# Substitutions in a minibinder against an actinomycete oxidoreductase

The surface covered by the binder ran from the target's N-terminal strands and loops, across one face of a helix, to its C-terminal tail. The target was an oxidoreductase FAD/NAD(P)-binding domain-containing protein from Actinomycetes. All structures and binding outcomes here were computed, and none was measured.

Target sequence: MADELPSGAEVEVRGPLGNWFVWRSEQTEPVLLVAGGSGFVPLAAMIRAHREAASRSPFHLLYSVRTPDDVWYRDHLADGDSCLDVRIVYTRQAPPGSTRAPGRLTPDDLDASAAGLQPNSPIYVCGPTGFVESAGDLLLDLGRDPATIRTERFG

Starting minibinder: HINLYIFLVLIEDDDEDVLPTVDIFLISEDEDIDVDEIEAELIDEDTGDIIPIVLEKEGPRLLSEEVEVPSANDYEVRLLN

Structure prediction before any mutation:
Amino acid sequence: MADELPSGAEVEVRGPLGNWFVWRSEQTEPVLLVAGGSGFVPLAAMIRAHREAASRSPFHLLYSVRTPDDVWYRDHLADGDSCLDVRIVYTRQAPPGSTRAPGRLTPDDLDASAAGLQPNSPIYVCGPTGFVESAGDLLLDLGRDPATIRTERFG
Amino acid sequence: HINLYIFLVLIEDDDEDVLPTVDIFLISEDEDIDVDEIEAELIDEDTGDIIPIVLEKEGPRLLSEEVEVPSANDYEVRLLN
């Protein structure tokens, strides 16, 4: 028998606040995934589906975390998938030898990860509200069509 | 006070004989969820059809993966107490 949430506890559940994240195996356009912290979790499901379909669509992941210890699915991301380009940026502590100073996402970060996208390339952004708003604004400033940007947020 | 977040990801296949699937995640940012499983319902917002699901604990989250659905409609998740 499945356990239930504790009775009488004050729980606030926040579901999807925007568009559903949808990925179709027939698409061939490059895709940009922008993750802030735990926002990586639903995007990892898309990466799994992409691999299971043996898709040749180029996936680009820009993954913002606090420190290297906070990277989810590290072994999964290091598998050498030729159709998955991974860029991890750090806001508090970068690995030794890193050339990027720790900090929040910059226009240069997004511009680098968006290189090679097509005008109709889908972009999925997931993370805390401030992260999503900032990343969305940066993408619009880079000229991305708002209709291609899908967001989901914490908070 | 516990903040919980529900995420759904819909995956479609180009083969029309292959049903779409939904991944469902329940995540707490601040605290571990203190149960191993939660019963829930996936509700098709277009038809009202209900698919019972079980979210199972994996680390700091509860999830159900690759849930087959009859149509690529919009779905809502309802947790059962």
């Amino acid at each position: 028998m499945a356990d239930e949430l504790p009775s009488g506890a004050e729980v606030e559940v926040r579901g999807p606040l925007g568009n559903w994240f949808v990925w179709r195996s027939e698409q061939t356009e490059p895709v940009l995934l922008v993750a802030g912290g735990s926002g990586f979790v639903p995007l990892a499901a898309m990466i799994r589906a992409h691999r299971e379909a043996a898709s040749r669509s180029p996936f680009h992941l820009l993954y913002s975390v606090r420190t290297p210890d906070d990277v989810w699915y590290r072994d999964h991301l290091a598998d050498g998938d030729s159709c998955l380009d991974v860029r991890i940026v750090y806001t508090r502590q970068a690995p030794p030898g890193s050339t990027r100073a720790p900090g929040r996402l910059t226009p240069d970060d997004l511009d680098a990860s968006a290189a090679g996208l097509q005008p109709n390339s889908p972009i999925y952004v997931c993370g805390p509200t401030g992260f999503v708003e900032s990343a969305g604004d940066l993408l619009l400033d880079l000229g991305r069509d708002p209709a291609t940007i899908r967001t989901e947020r914490f908070g | 006070h516990i903040n919980l977040y529900i995420f759904l990801v819909l995956i479609e296949d180009d083969d029309e004989d292959v049903l779409p699937t939904v991944d469902i995640f329940l995540i707490s940012e601040d605290e571990d969820i203190d149960v191993d499983e939660i019963e829930a319902e996936l509700i098709d917002e277009d038809t009202g059809d209900i698919i019972p699901i079980v979210l199972e604990k994996e680390g700091p989250r509860l999830l159900s993966e690759e849930v087959e659905v009859p149509s690529a409609n919009d779905y809502e998740v309802r947790l059962l107490n």

This 81-residue design, the first baseline, could not be placed reliably on the target. Each variant was made from the current baseline and replaced it only if predicted to bind better. Residues are the binder's unless assigned to the target.

## Glu12 to Gln, Glu29 to Lys

In silico, this variant's affinity was on par with the baseline, which stayed. Gln12 formed backbone hydrogen bonds with target Trp23 and Ser25 and also hydrogen-bonded to target Arg24, without evident benefit. Lys29 found no lasting partner.

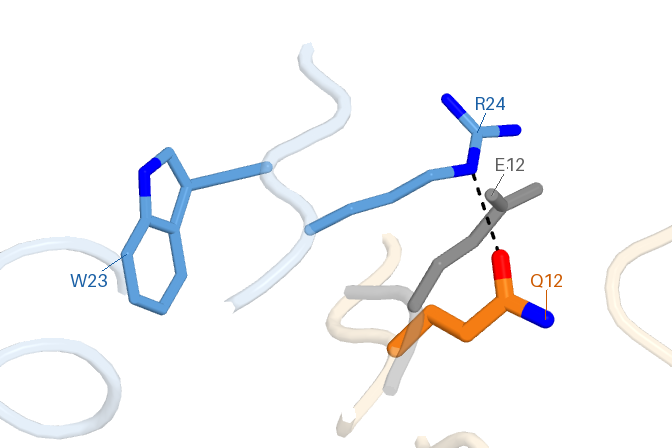
Glu12 to Gln by target Trp23 and Arg24, with the old side chain gray, the new one orange and target residues blue. In every panel, a dashed line is a polar contact in that particular model; only those that persist from model to model count as bonds in the text.

## Ser64 to Glu, Asp74 to Arg

These substitutions seemed favorable to predicted binding, and both were carried forward. Glu64 formed a salt bridge with target Arg48, while Arg74 lay against target Trp20. Arginine suits an aromatic neighbor better than aspartate does, but either change could have supplied the gain.

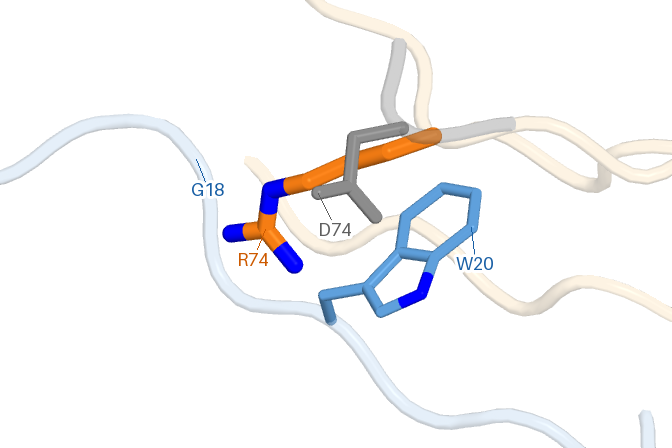
Asp74 to Arg by target Gly18 and Trp20.

## Ile27 to Met, Arg61 to Ala

With this pair, the binder was predicted to hold more tightly, and it became the baseline. Met27 kept isoleucine's contacts with target Val41 and Phe154 and also reached target Ser38, plausibly through its longer, flexible chain. Ala61 gave up a marginal contact with target Trp72. Elsewhere, Phe7 gained target Arg153 and Tyr75 left target Trp20.

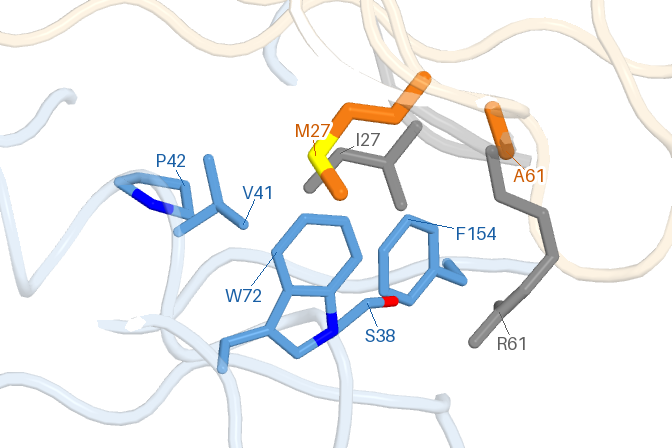
Ile27 to Met and Arg61 to Ala among target Ser38, Val41, Trp72 and Phe154.

## Asp23 to Glu, Glu64 to Lys

Here modelled binding was about the same, so neither substitution was kept. Position 23 traded packing against target Ala45 for a salt bridge with target Arg48. Glu64 by now only grazed target Tyr73, and its replacement put a positive charge near that same arginine, perhaps cancelling the benefit.

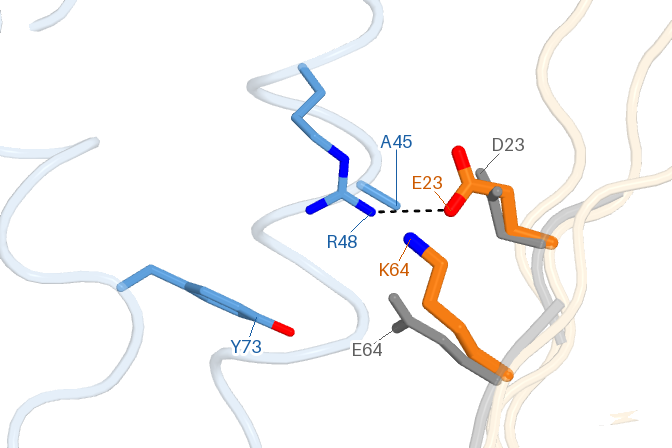
Asp23 to Glu and Glu64 to Lys near target Ala45, Arg48 and Tyr73.

## Leu8 to Asn, Ile11 to Phe

Computed affinity fell far below the baseline. Leu8 had rested on target Pro16 and Trp20, whereas polar Asn8 merely brushed target Phe21. Phe11 kept target Trp23 and Ala49 and added target Ala45 and Met46. Lost hydrophobic packing at position 8 was a plausible cause, though the bulkier ring may also have fitted poorly.

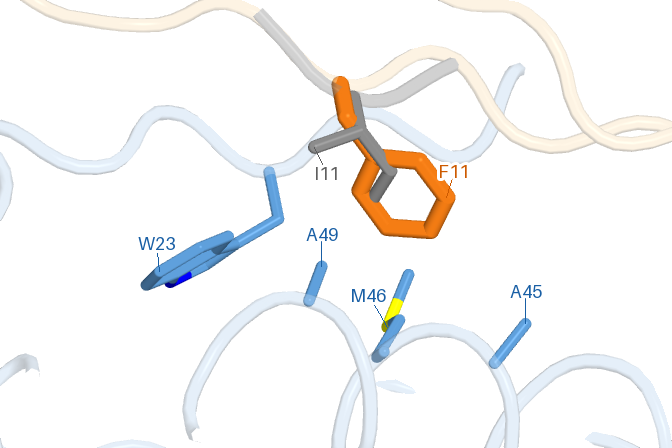
Ile11 to Phe among target Trp23, Ala45, Met46 and Ala49.

## Leu4 to Phe, Met27 to Val

This pair appeared strongly unfavorable to predicted binding. Phe4 still met target Val11 and Val13 but lost leucine's backbone pairing with target Glu12, suggesting that the ring disturbed the strand. The shorter Val27 kept target Val41 but exchanged target Ser38 and Phe154 for target Trp72.

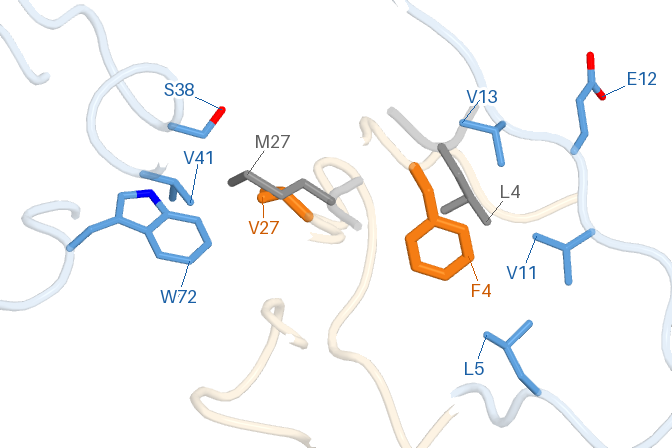
Leu4 to Phe and Met27 to Val with target Val11, Glu12, Val13, Ser38, Val41 and Trp72.

## Glu12 to Arg, Leu62 to Tyr

This variant was expected to bind far more loosely, and it no longer docked convincingly. Glu12 had formed a salt bridge with target Arg24, and Leu62 had nestled against target Val41 and Trp72. Charge reversal or added bulk could have been responsible, but there were no reliable new contacts to inspect.

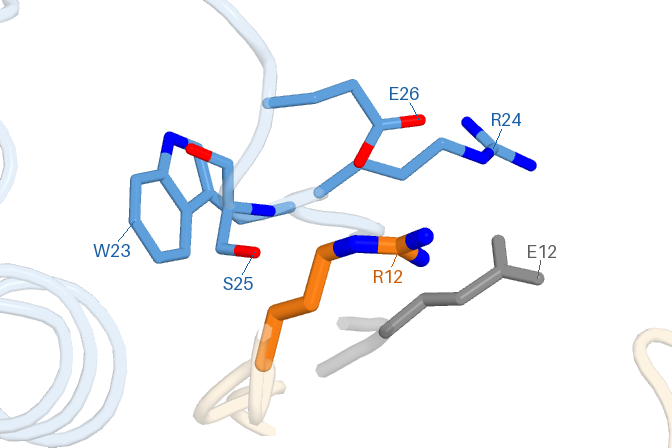
Glu12 to Arg, laid onto the earlier design's pose, by target Trp23, Arg24, Ser25 and Glu26.

## Phe25 to His, Glu64 to Lys

The prediction here was essentially unchanged binding, and the baseline stood. His25 retained target Val41 and Pro42 while losing target Ala45, so a smaller ring seemed tolerable against the helix. Lys64 again sat near the like charge of target Arg48.

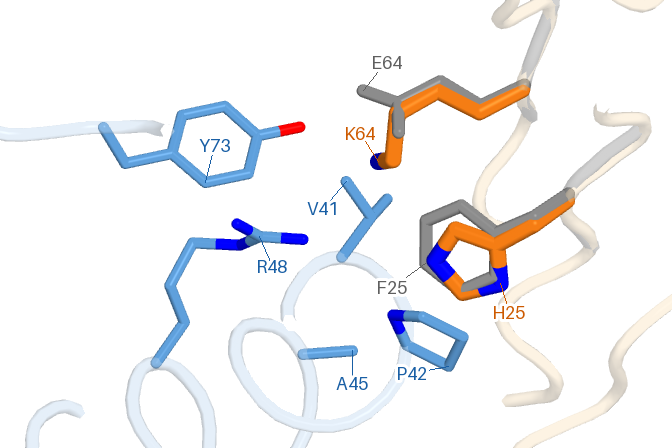
Phe25 to His and Glu64 to Lys near target Val41, Pro42, Ala45 and Arg48.

## Ile6 to Val, Glu12 to Arg

In silico, affinity declined relative to the baseline. Val6 only skimmed target Val13, where isoleucine had packed, and lost the backbone bond to target Arg14. Arg12 kept its backbone pairing but forfeited the salt bridge to target Arg24. Arginine here was thus compatible with docking, hinting that Tyr62 had contributed to the earlier collapse.

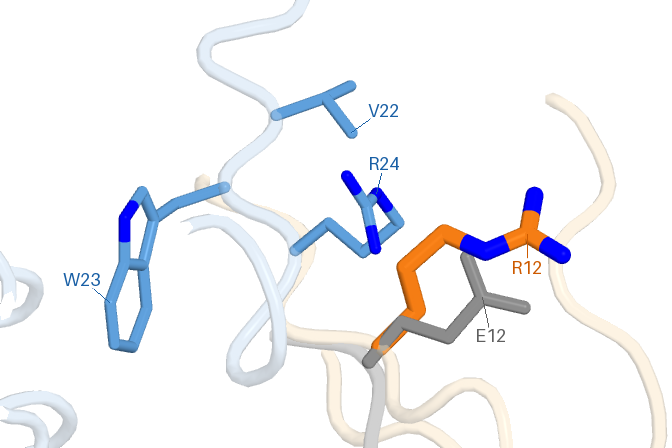
Glu12 to Arg by target Val22, Trp23 and Arg24.

## Leu4 to Asn, Leu80 to Lys

These changes looked highly unfavorable to modelled binding. Asn4 hydrogen-bonded to the backbone of target Glu12 but lost leucine's contact with target Val13. The binder shifted, and Ile2 and Ile6 lost their backbone pairing with the target. Position 80, previously free of steady contact, only grazed target Ala9.

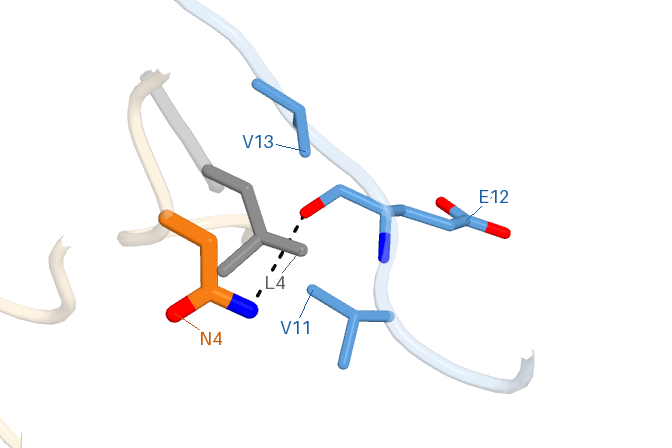
Leu4 to Asn by target Val11, Glu12 and Val13.

## Tyr5 to Gln, Asn73 to Ala

For this pair, much looser binding was predicted. Tyr5 had lain against target Arg14, Phe154 and Gly155, hydrogen-bonding to the glycine's backbone. Gln5 lost the glycine altogether, and Phe7 left target Arg153. Position 73 brushed target Trp20 either way, making the missing tyrosine the likelier cause.

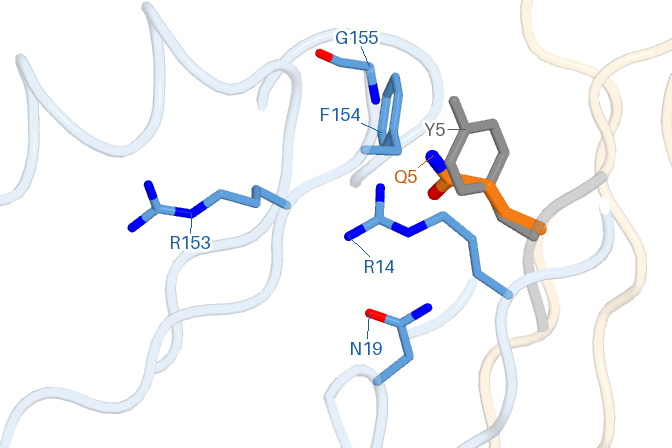
Tyr5 to Gln among target Arg14, Arg153, Phe154 and Gly155.

## Tyr5 to Asn, Asp34 to Pro

This variant came out as a weaker binder in the calculation. Of tyrosine's partners, the short Asn5 retained only target Phe154, while Pro34 made a glancing new contact with target Pro6. The contacts did not explain why this variant suffered less than the glutamine one.

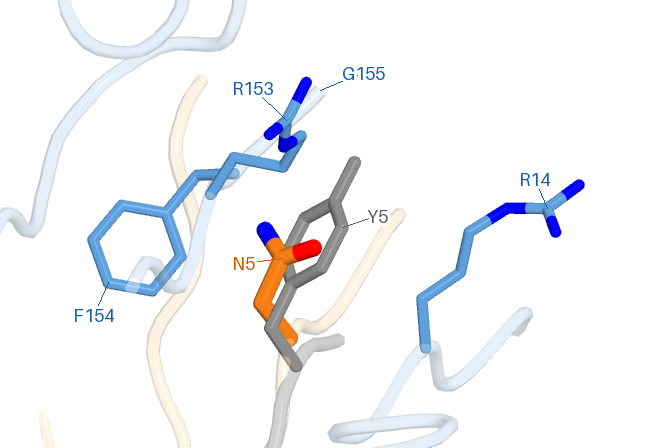
Tyr5 to Asn among target Arg14, Arg153, Phe154 and Gly155.

## Tyr5 to Phe, Arg74 to Asp

Computed affinity dropped below the baseline. Phe5 preserved the ring's packing but, lacking a hydroxyl, made no hydrogen bond to target Gly155. Reverting to Asp74 removed the contact with target Trp20, so the hydroxyl alone could not be blamed.

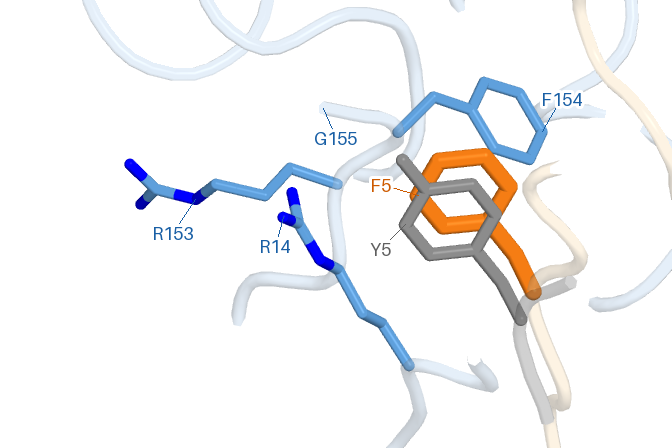
Tyr5 to Phe among target Arg14, Arg153, Phe154 and Gly155.

## Leu4 to Asn, Asp14 to Glu

Together these seemed very damaging to predicted binding. Asn4 lost the packing against target Val11 and Val13, and backbone pairing at Ile2 and Ile6 again gave way. Glu14 stayed against target Glu26 and gained a backbone hydrogen bond to target Ser25. The same unzipping in both Asn4 variants suggested that leucine anchored the strand.

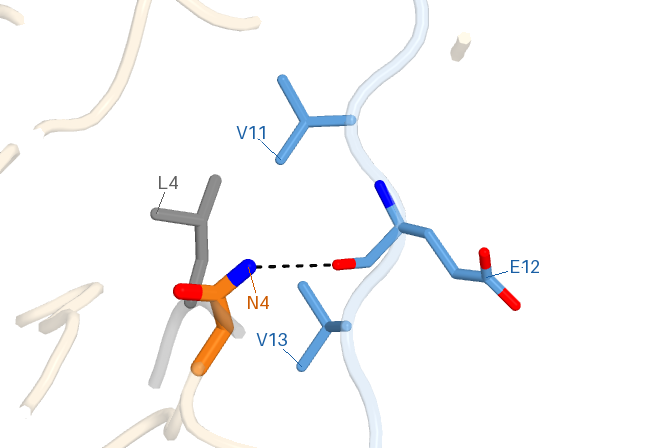
Leu4 to Asn beside target Val11, Glu12 and Val13.

## Ile2 to Glu, Leu8 to Tyr

With these substitutions, the modelled grip loosened. Glu2 lost isoleucine's contact with target Pro6 and its backbone pairing with target Glu10 and Glu12, an acidic stretch likely to repel another carboxylate. Tyr8 kept target Trp20 but not target Pro16.

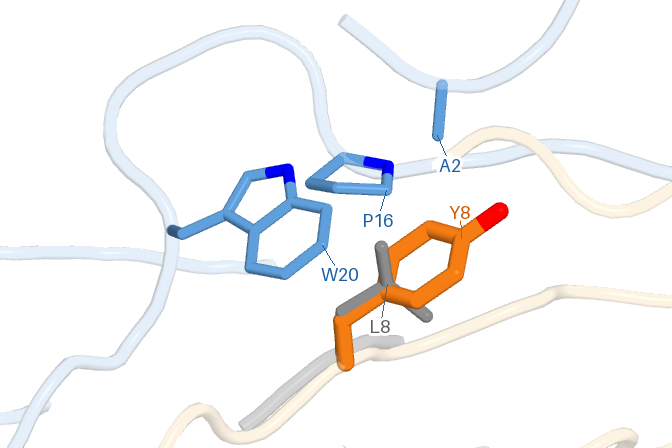
Leu8 to Tyr near target Pro16 and Trp20.

## Glu37 to Arg, Asn81 to Thr

Here the prediction was better binding, and both substitutions entered the baseline. Glu37 had only brushed target Ala2, and neither new residue touched the target steadily, so the contacts did not explain the gain. Reduced negative charge near the target's acidic N-terminus was one possibility.

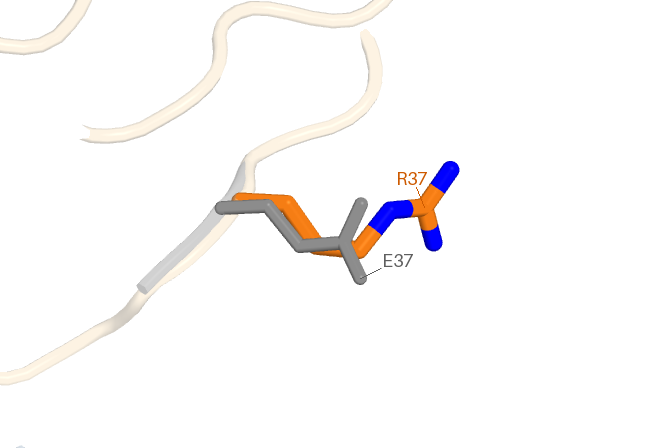
Glu37 to Arg, with no target residue close enough to draw.

## Asn3 to His, Phe25 to Leu

In silico, this variant lost affinity against the new baseline. His3 turned a faint contact with target Glu12 into packing and a hydrogen bond. Leu25 lost target Ala45, but so had His25 without a net penalty. Losing the flat ring may have mattered more, as may Tyr5 and Phe7 slipping from target Gly155 and Arg153.

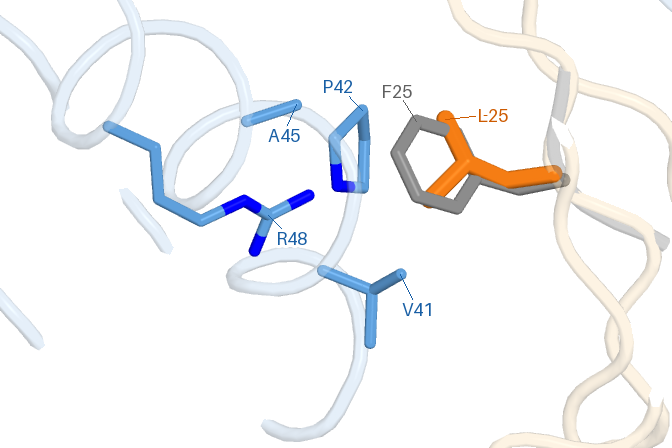
Phe25 to Leu by target Val41, Pro42 and Ala45.

## Asp34 to Pro, Leu79 to Val

This pair appeared favorable to predicted binding and was kept. Pro34 settled against target Pro6, where aspartate had had no stable partner, while Val79 drew back from target Val13. Proline may have added nonpolar contact and stiffened the loop, a benefit perhaps masked earlier by Asn5, though it was never tested alone.

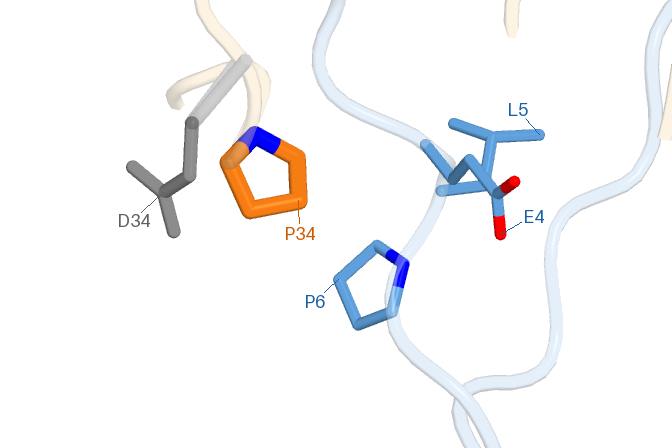
Asp34 to Pro near target Glu4, Leu5 and Pro6.

## The final design and what the target wants

That variant was the best overall, with a confidently modelled interface and far better predicted binding than the start. It carried Ile27 to Met, Asp34 to Pro, Glu37 to Arg, Arg61 to Ala, Ser64 to Glu, Asp74 to Arg, Leu79 to Val and Asn81 to Thr.

Final sequence: HINLYIFLVLIEDDDEDVLPTVDIFLMSEDEDIPVDRIEAELIDEDTGDIIPIVLEKEGPALLEEEVEVPSANRYEVRVLT

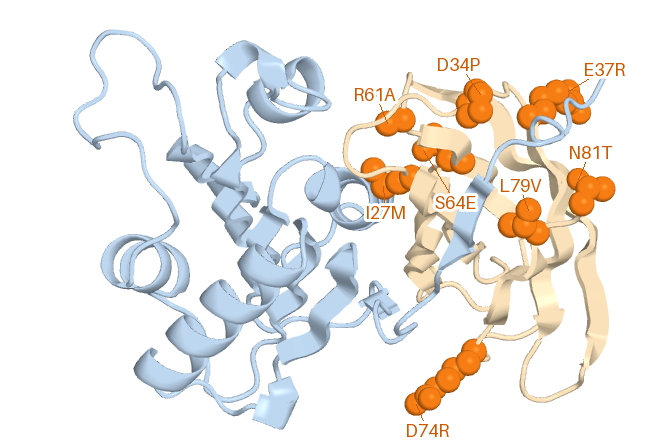
The final complex, with the target pale blue, the binder pale orange and side chains that differ from the start as orange spheres.

The predictions favored a long first strand whose backbone paired with target Glu10, Glu12 and Arg14, then with target Phe21, Trp23 and Ser25. Along it they preferred aliphatic side chains at binder positions 2, 4, 6, 8 and 11, tyrosine at 5 against the target's tail, and glutamate at 12 opposite target Arg24.

Beside that strand, they favored a ring at 25, methionine at 27 and leucine at 62 around target Val41, with Arg74 on target Trp20 and Pro34 on target Pro6. Because substitutions came in pairs, each preference remained an inference. The predictions argued most clearly against asparagine or phenylalanine at 4 and against replacing Tyr5, and more tentatively against an acid at 2, asparagine at 8 or a positive charge at 12.